The target is Solute-binding protein family 3/N-terminal domain-containing protein, from Fastidiosibacteraceae.

Target sequence: MRGLKFSVILLSMGMVYASAQTQYTVDYALGDYYYPYVNQHENNKGCLTEFVTKVFKSQGVNLGEIKWLPWSVAMKSLAYGASPSVSFPWSYTKERAQKYLYSDALYTKSAYIWVLNDDKQSYIDFKSLQGAKVCVPQGYGAYGKLADMFTQKTATRITVLTMQDCFSQLKAKRVTAVYAGDDALENIAHIKDGVTLFTKAFVADQQTHYLIAAKDQTGSAKLISLFNNGLKAMKFNPDLYCNFDKQ

Starting binder sequence: MKIRDLTEEELKALKKLLPEDVDLEDEEGAGPVLIPLKNGREKVIFIYYDPSDKKYKAVEYERKIK

A model of the two together, with the target as the first chain:
């Protein structure tokens, strides 16, 4: 109806006339194909997306719009939305921290070098990875020793749009390896015989992941504060909430 | 919002609106290019390289300037 001064309905919620007017909205800028955390094609848009939305809602922040963008663009777009925006998940770098505010930690996960199962004995450490082509999707970071090897050109980064494309490249032997966490299992499952074709060769690094907002966007500090308050109260457990084995 | 392929001519035109030292193959993409529109609105354009089909693409949307 005329949205009638919605304030009349909120008066029944107590004496706070302006509370109907105090609802906050947050938009997301997200990439796809980050199983099980963020996925455009799932009803819940990924378990992390669902969890973040619940955390914000617990603090009076409703989800507005999700801008589905290549991960390579999602971060940069945060300052250019119609309303305050966040993106997740992102690992920390000093460069990123110059431009973005970070939430409290969402989770910490290991990342691995994945190879063809038949190649497991050939690629057992970073020394054996010298000269190799390693696939990392566009917008994804590489960290630790692998990042050093890319900078020094002792290994070559092969960039494709999605993680699923990386594993297709590995199957086709167009790359030697894929850099990915345990979330790769879902991407592997979408490839014929993928469960038997690919294996973790070794642990590459461990990274903590966060929700971020642009420093120079009005409202970012408030959104981060509200999110952190909600996160603390809800006792976040991404492995339990994102129970991949029961999907 | 729209994601579309860029022609070589469109890419050259958009590149002139970016800083000269921009690396268009940067993993985070390039931009924004901001184009003023009527009524306090602007078009936002980001450019990225899609290695899956080896094409440059634009992400385009409008926003109200605050």
């Amino acid at each position: 109806m005329r949205g009638l001064k919605f304030s009349v309905i909120l008066l029944s919620m107590g004496m706070v006339y302006a509370s109907a007017q105090t609802q906050y909205t947050v938009d997301y800028a997200l990439g796809d194909y980050y199983y099980p955390y963020v996925n455009q094609h799932e009803n819940n848009k990924g378990c992390l997306t669902e969890f973040v939305t619940k955390v914000f809602k617990s603090q009076g922040v409703n989800l507005g719009e999700i801008k589905w963008l290549p991960w390579s663009v999602a971060m940069k777009s945060l300052a250019y939305g119609a309303s305050p925006s966040v993106s997740f998940p992102w690992s920390y770098t000093k460069e990123r921290a110059q431009k973005y505010l970070y939430s409290d930690a969402l989770y910490t996960k290991s990342a691995y070098i994945w190879v063809l199962n038949d190649d497991k004995q050939s690629y057992i450490d970073f020394k054996s990875l010298q000269g190799a082509k390693v696939c990392v999707p566009q917008g994804y970071g590489a960290y630790g020793k692998l990042a050093d090897m890319f900078t020094q050109k002792t290994a070559t980064r092969i960039t494709v749009l999605t993680m699923q494309d990386c594993f297709s490249q590995l199957k086709a032997k167009r790359v030697t390896a894929v850099y990915a966490g345990d979330d790769a299992l879902e991407n592997i499952a979408h490839i014929k015989d993928g469960v038997t074709l690919f294996t973790k060769a070794f642990v590459a690094d461990q990274q903590t992941h966060y929700l971020i907002a642009a420093k120079d966007q009005t409202g970012s500090a408030k959104l981060i504060s509200l999110f952190n308050n909600g996160l603390k109260a809800m006792k976040f457990n991404p492995d339990l909430y994102c129970n991949f084995d029961k999907q | 919002m729209k994601i579309r392929d860029l022609t070589e001519e469109e890419l050259k035109a958009l590149k002139k609106l970016l800083p000269e030292d921009v690396d268009l193959e940067d993993e985070e993409g390039a931009g924004p290019v901001l184009i003023p529109l009527k009524n306090g609105r602007e078009k936002v354009i980001f450019i990225y390289y899609d290695p899956s089909d080896k094409k440059y693409k634009a992400v385009e949307y409008e926003r109200k300037i605050k």

All structures and outcomes described here are computed predictions, not laboratory measurements.

## Design 1: M1A, A30K, Y48K

With the binder mutations M1A, A30K and Y48K, computed binding goes down sharply. In the parent sequence, meaning the best design so far, M1 rests on target K67 and L69, Y48 covers target P70 and V73, and A30 grazes target K76. The variant cannot be placed reliably. A charge at 48 may suit that nonpolar patch poorly, but no mutation is tested alone.

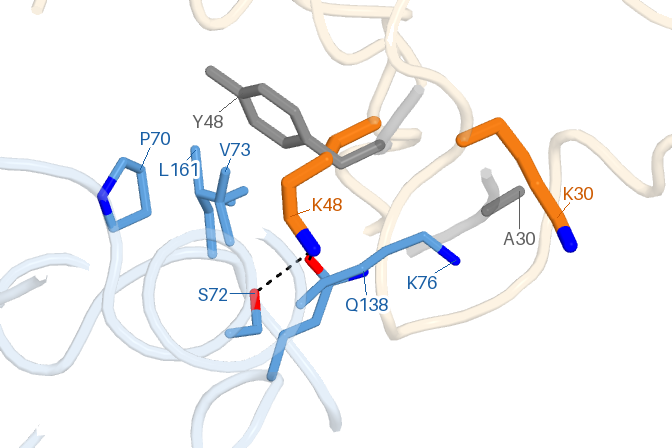
Binder Y48K and A30K near target P70, V73 and K76, with old side chains gray, new ones orange and target residues blue. Only one of the repeated predictions is pictured each time, with dashes for its possible hydrogen bonds; the text counts only contacts that most of the models share.

## Design 2: A30D, F46Y

A30D with F46Y scores far below the parent sequence. Binder F46 nestles among target V73, K76, S77 and Y80, where an added hydroxyl may lack room or a partner. The variant's placement is uncertain, and the new charge at 30 could also contribute.

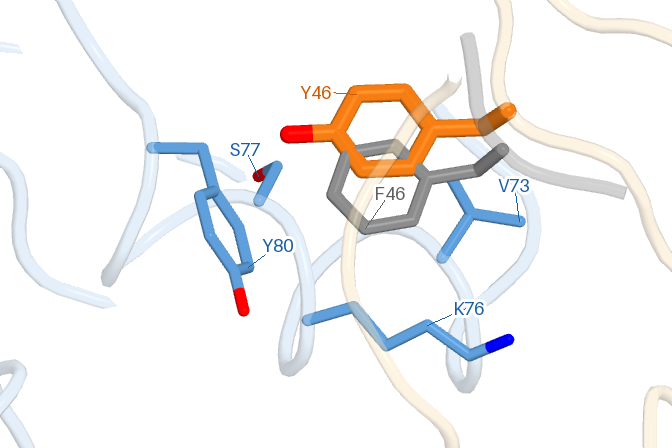
Binder F46Y among target V73, K76, S77 and Y80.

## Design 3: V59S, Y61R

The pair V59S and Y61R is predicted to diminish binding. Binder V59 lies against target L69 and V73, while Y61 contacts target Y80 and hydrogen-bonds to its backbone. No dependable complex emerges, but the more polar replacements plausibly sacrifice hydrophobic packing.

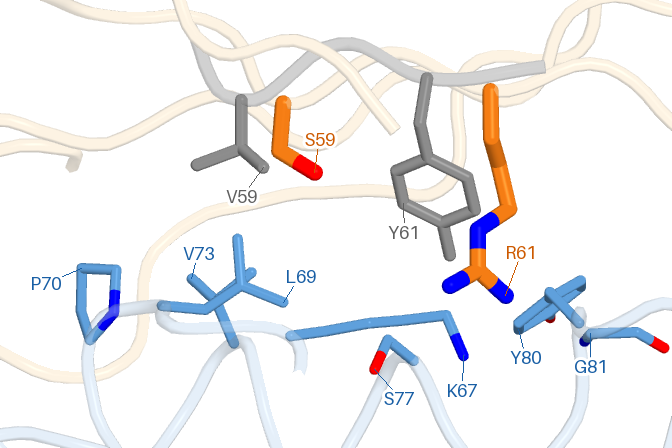
Binder Y61R and V59S beside target L69, V73 and Y80.

## Design 4: F46V, R63K

Combining F46V and R63K is predicted to be very damaging. Valine probably cannot fill the space of the F46 ring, and lysine may not reproduce binder R63's hydrogen bond to the backbone of target A79. Both ideas are inferred from the parent sequence, since the new contacts are unresolved.

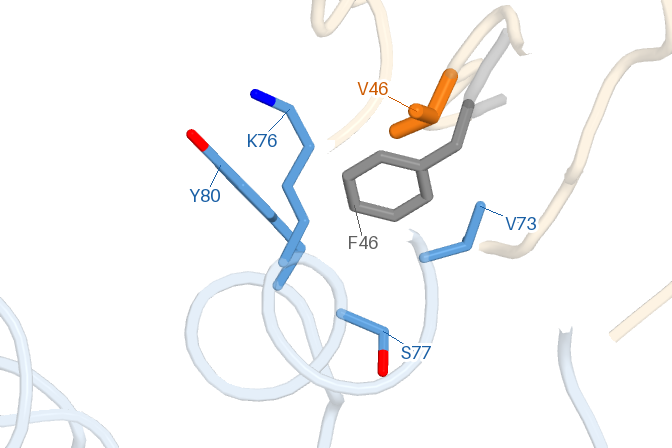
Binder F46V facing target V73, K76, S77 and Y80.

## Design 5: D50F, R63W

D50F and R63W send computed binding far down. Binder D50 only brushes target L161, whereas R63 bonds to target A79 and lies along Y80 and G81. Tryptophan may fit that site less well than flexible arginine, though there is no trustworthy arrangement to check.

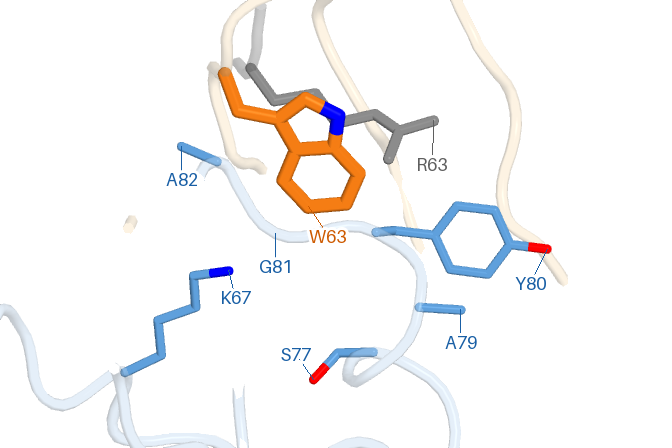
Binder R63W, overlaid on the parent pose, near target A79, Y80 and G81.

## Design 6: E28D, P32V

E28D and P32V are predicted to be tolerated, with little net change. Binder D28 turns glancing contacts into packing with target M75 and a salt bridge to R96, and V32 meets target Y80 as proline did. Hydrogen bonds to target K76 and A79 disappear, perhaps offsetting the gains. The parent sequence stays.

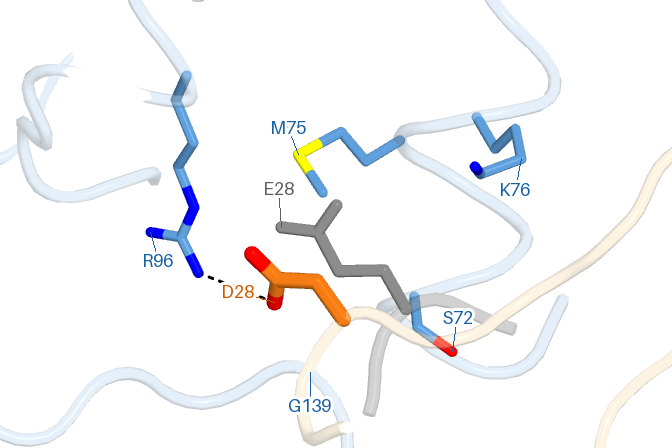
Binder E28D near target M75, K76 and R96.

## Design 7: E27D, F46G, K66R

The design carrying E27D, F46G and K66R scores far below the parent sequence. Originally, binder E27 forms a salt bridge with target R157 and a backbone hydrogen bond with G139, and binder K66 bonds to the backbone of target A82. The variant has no well-defined position. Removing the whole F46 side chain is a likely cause, though not an isolated one.

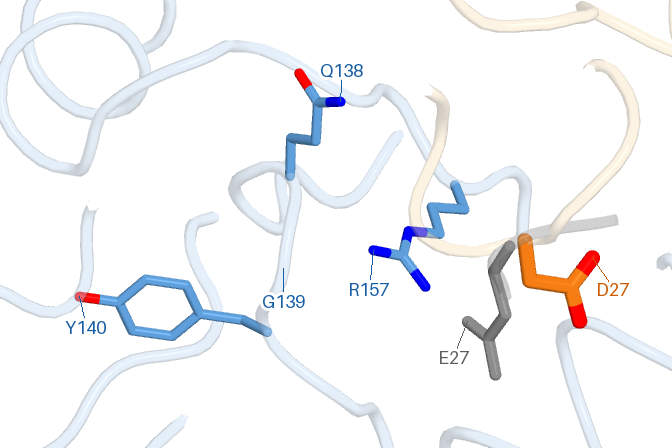
Binder E27D beside target G139 and R157.

## Design 8: M1I, Y48S

After M1I and Y48S, computed binding goes down. The new contacts are uncertain, but serine is probably too short to cover target P70 and V73 as tyrosine does. Branched isoleucine may also fit target K67 and L69 less well than methionine.

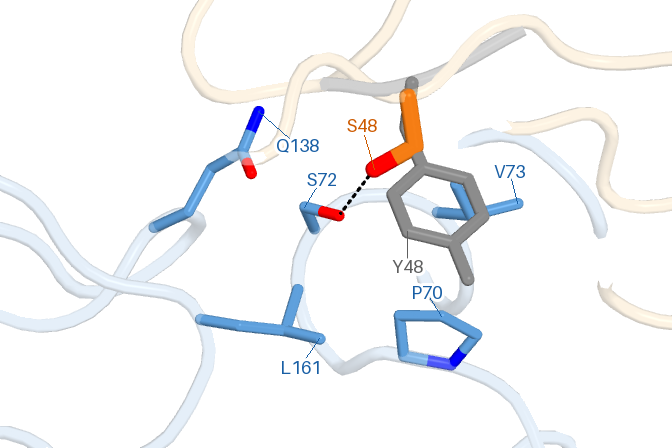
Binder Y48S opposite target P70 and V73.

## Design 9: R63Q, K66M

R63Q plus K66M is predicted to be damaging. The original binder residues hydrogen-bond to the target backbone at A79 and A82, respectively. Glutamine is shorter than arginine, and methionine's side chain has no donor, so both bonds may suffer, although the variant cannot be positioned with confidence.

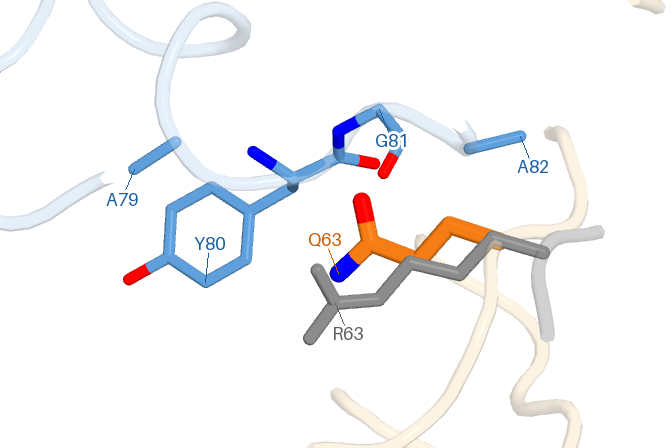
Binder R63Q, overlaid on the parent pose, near target A79, Y80, G81 and A82.

## Design 10: I3F, Y61W

I3F and Y61W are predicted to boost binding. Binder F3 settles against target P70, which isoleucine only skimmed. W61 preserves the packing and backbone hydrogen bond with target Y80 while also reaching K67 and S77. The larger aromatics seem to cover more surface, and both enter the parent sequence.

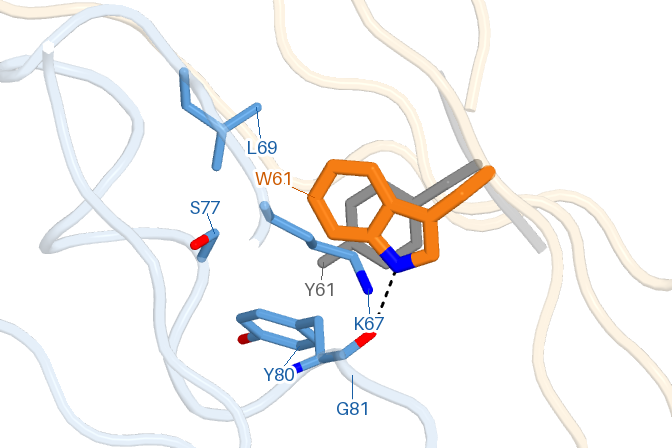
Binder Y61W among target K67, S77 and Y80.

## Design 11: S52T, K64P

S52T and K64P leave computed binding about level. Binder T52 hydrogen-bonds to target D165, which serine hardly reached, and P64 meets target A82, where lysine had no lasting contact. The added contacts bring no clear benefit, and the pair is not kept.

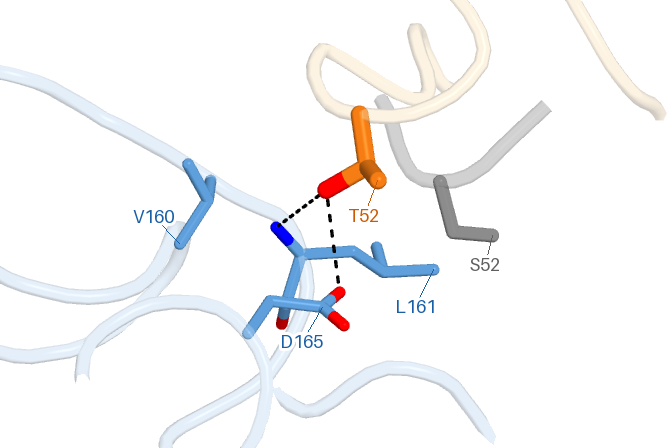
Binder S52T near target V160, L161 and D165.

## Design 12: E27P, R63I

With E27P and R63I, the design scores below the parent sequence. Binder E27 only grazes target Q138 in the current parent model, while P27 makes a backbone hydrogen bond with target G139 and contacts R157. I63 still lies against target Y80 and G81 but loses the bond to A79, the likelier cost.

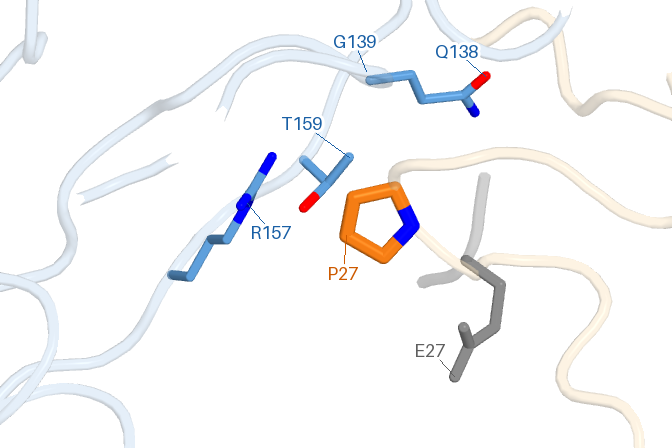
Binder E27P beside target Q138, G139 and R157.

## Design 13: E25T, L34F

E25T together with L34F scores about the same as the parent sequence and is not retained. Binder position 25 makes no persistent target contact either way. Leucine and phenylalanine at 34 both touch target Y80, while binder V44 loses its contact with that ring, so the extra bulk may merely redistribute packing.

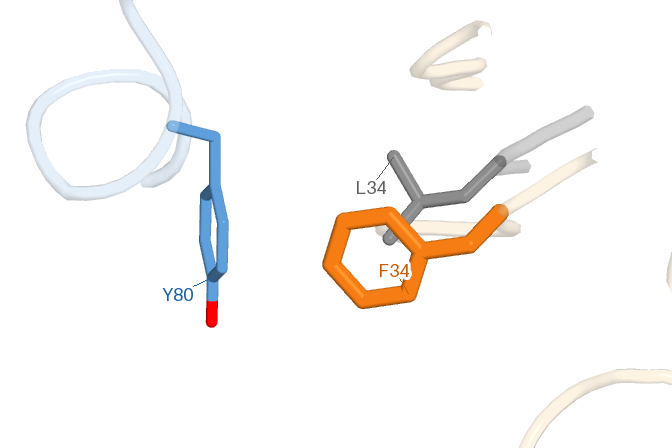
Binder L34F next to target Y80.

## Design 14: P32G, F46S

P32G and F46S are predicted to diminish binding greatly. Binder G32 trades packing against target Y80 for a backbone hydrogen bond, and S46 scarcely reaches target V73 and Y80. Binder W61 and R63 also lose their bonds to the target backbone, suggesting that central packing supports the neighboring polar contacts.

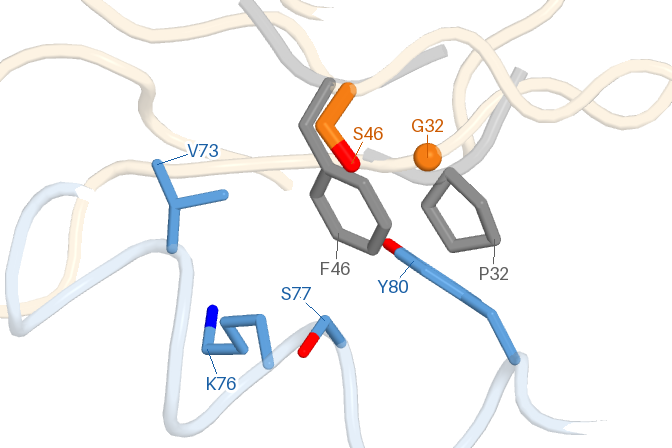
Binder F46S and P32G with target V73, K76, S77 and Y80.

## Design 15: Y48L, W61Y, R63L

Under Y48L, W61Y and R63L, computed binding goes down steeply. The binder shifts, although L48 keeps tyrosine's target partners P70, V73 and L161. Y61 loses target S77 and Y80, and L63 holds only target G81. Losses around target Y80 therefore look more important than the change at 48.

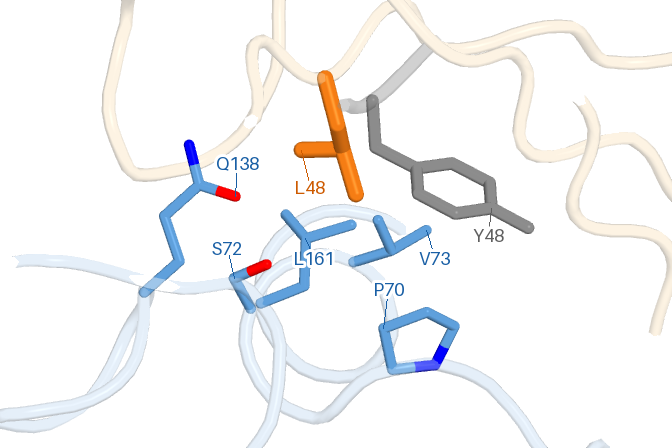
Binder Y48L near target P70, V73 and L161.

## Design 16: P32V, P51F, S52T

The combination of P32V, P51F and S52T is predicted to be advantageous. Binder V32 stays on target Y80. F51 extends proline's contact with target V160 to Q138 and T159, and T52 hydrogen-bonds to target D165 and the backbone of L161. P32V and S52T each appeared in a neutral pair, which points toward F51 without isolating it. All three are carried forward.

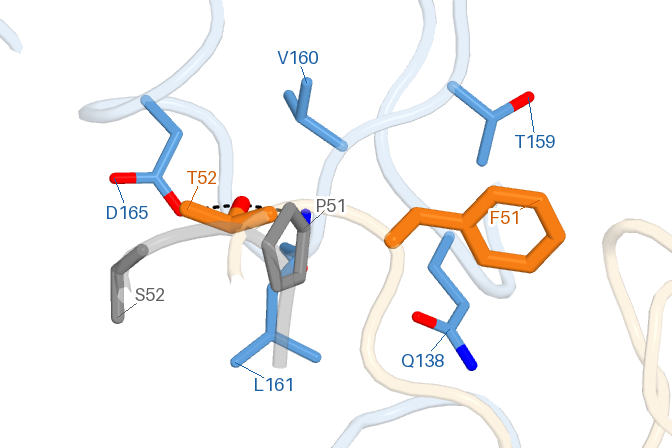
Binder P51F and S52T with target Q138, T159, V160, L161 and D165.

## Design 17: E28D, K64P

Adding E28D and K64P makes computed binding go up. Binder position 28 exchanges a salt bridge to target R96 and contact with G139 for a backbone hydrogen bond to K76. P64 gains target A82, while binder W61 and R63 regain packing with target Y80 and G81. Proline may steady this end of the strand, but both mutations previously appeared in neutral pairs, so context seems to matter. Both join the parent sequence.

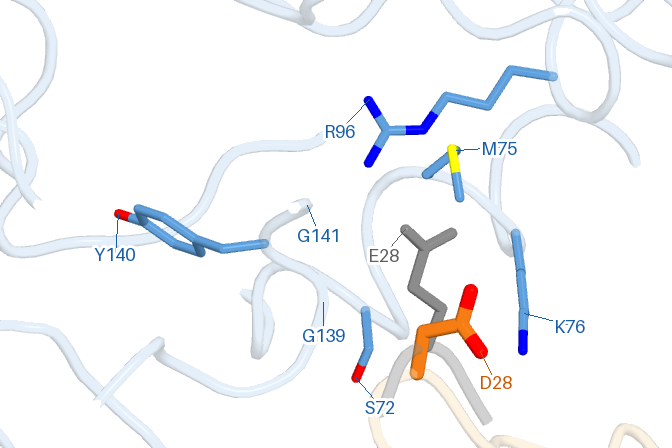
Binder E28D with target K76, R96 and G139.

## Design 18: E27A, F46N

E27A and F46N are predicted to be severely damaging. Binder A27 loses the backbone bond to target G139 and the contact with R157. N46 retains target V73 but gives up K76, S77 and Y80, consistent with a small polar amide being a poor substitute for a phenyl ring.

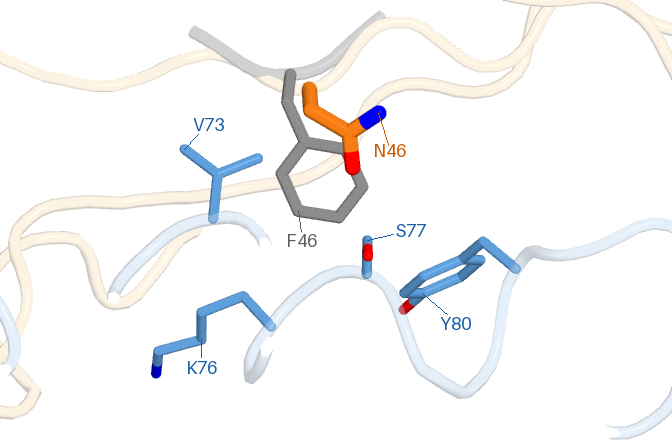
Binder F46N among target V73, K76, S77 and Y80.

## The resulting binder

Design 17 is the best overall and scores far above the start in predicted binding. It carries I3F, E28D, P32V, P51F, S52T, Y61W and K64P.

Final sequence: MKFRDLTEEELKALKKLLPEDVDLEDEDGAGVVLIPLKNGREKVIFIYYDFTDKKYKAVEWERPIK

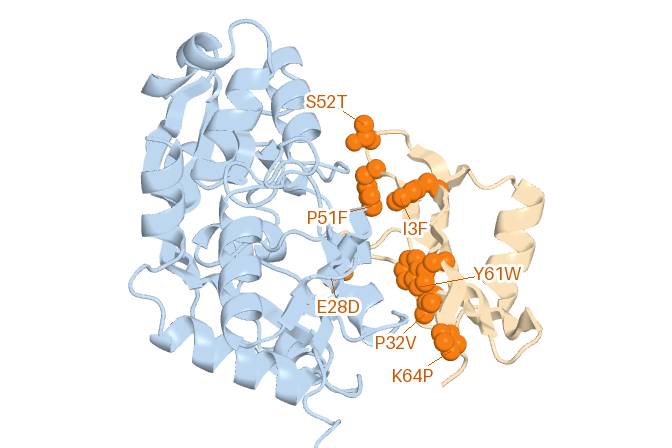
The final complex, with the target pale blue, the binder pale orange and side chains that differ from the start as orange spheres.

## What the predictions favor

The predictions favor a hydrophobic, aromatic-rich sheet laid over the target from K67 to Y80. Binder F46 occupies the center, Y48 covers target P70 and V73, and V32, L34 and V44 gather around target Y80. Large aromatics at binder positions 3 and 61, favored as a pair, extend this surface alongside M1 and V59.

At the edges, the models favor arginine at binder position 63 to bond with the backbone of target A79, and proline at 64 against target A82. Binder E27 and D28 supply backbone hydrogen bonds, so their charge may not be the main attraction. An aromatic at binder 51 and a hydroxyl at 52 suit the target patch from T159 to D165.

The predictions argue against replacing binder F46, even with tyrosine, against replacing R63, and against lysine or serine at 48, serine at 59 or arginine at 61. Each of these came with other mutations, so the warning is firmest at 46 and 63, where many different replacements all accompany lower computed binding.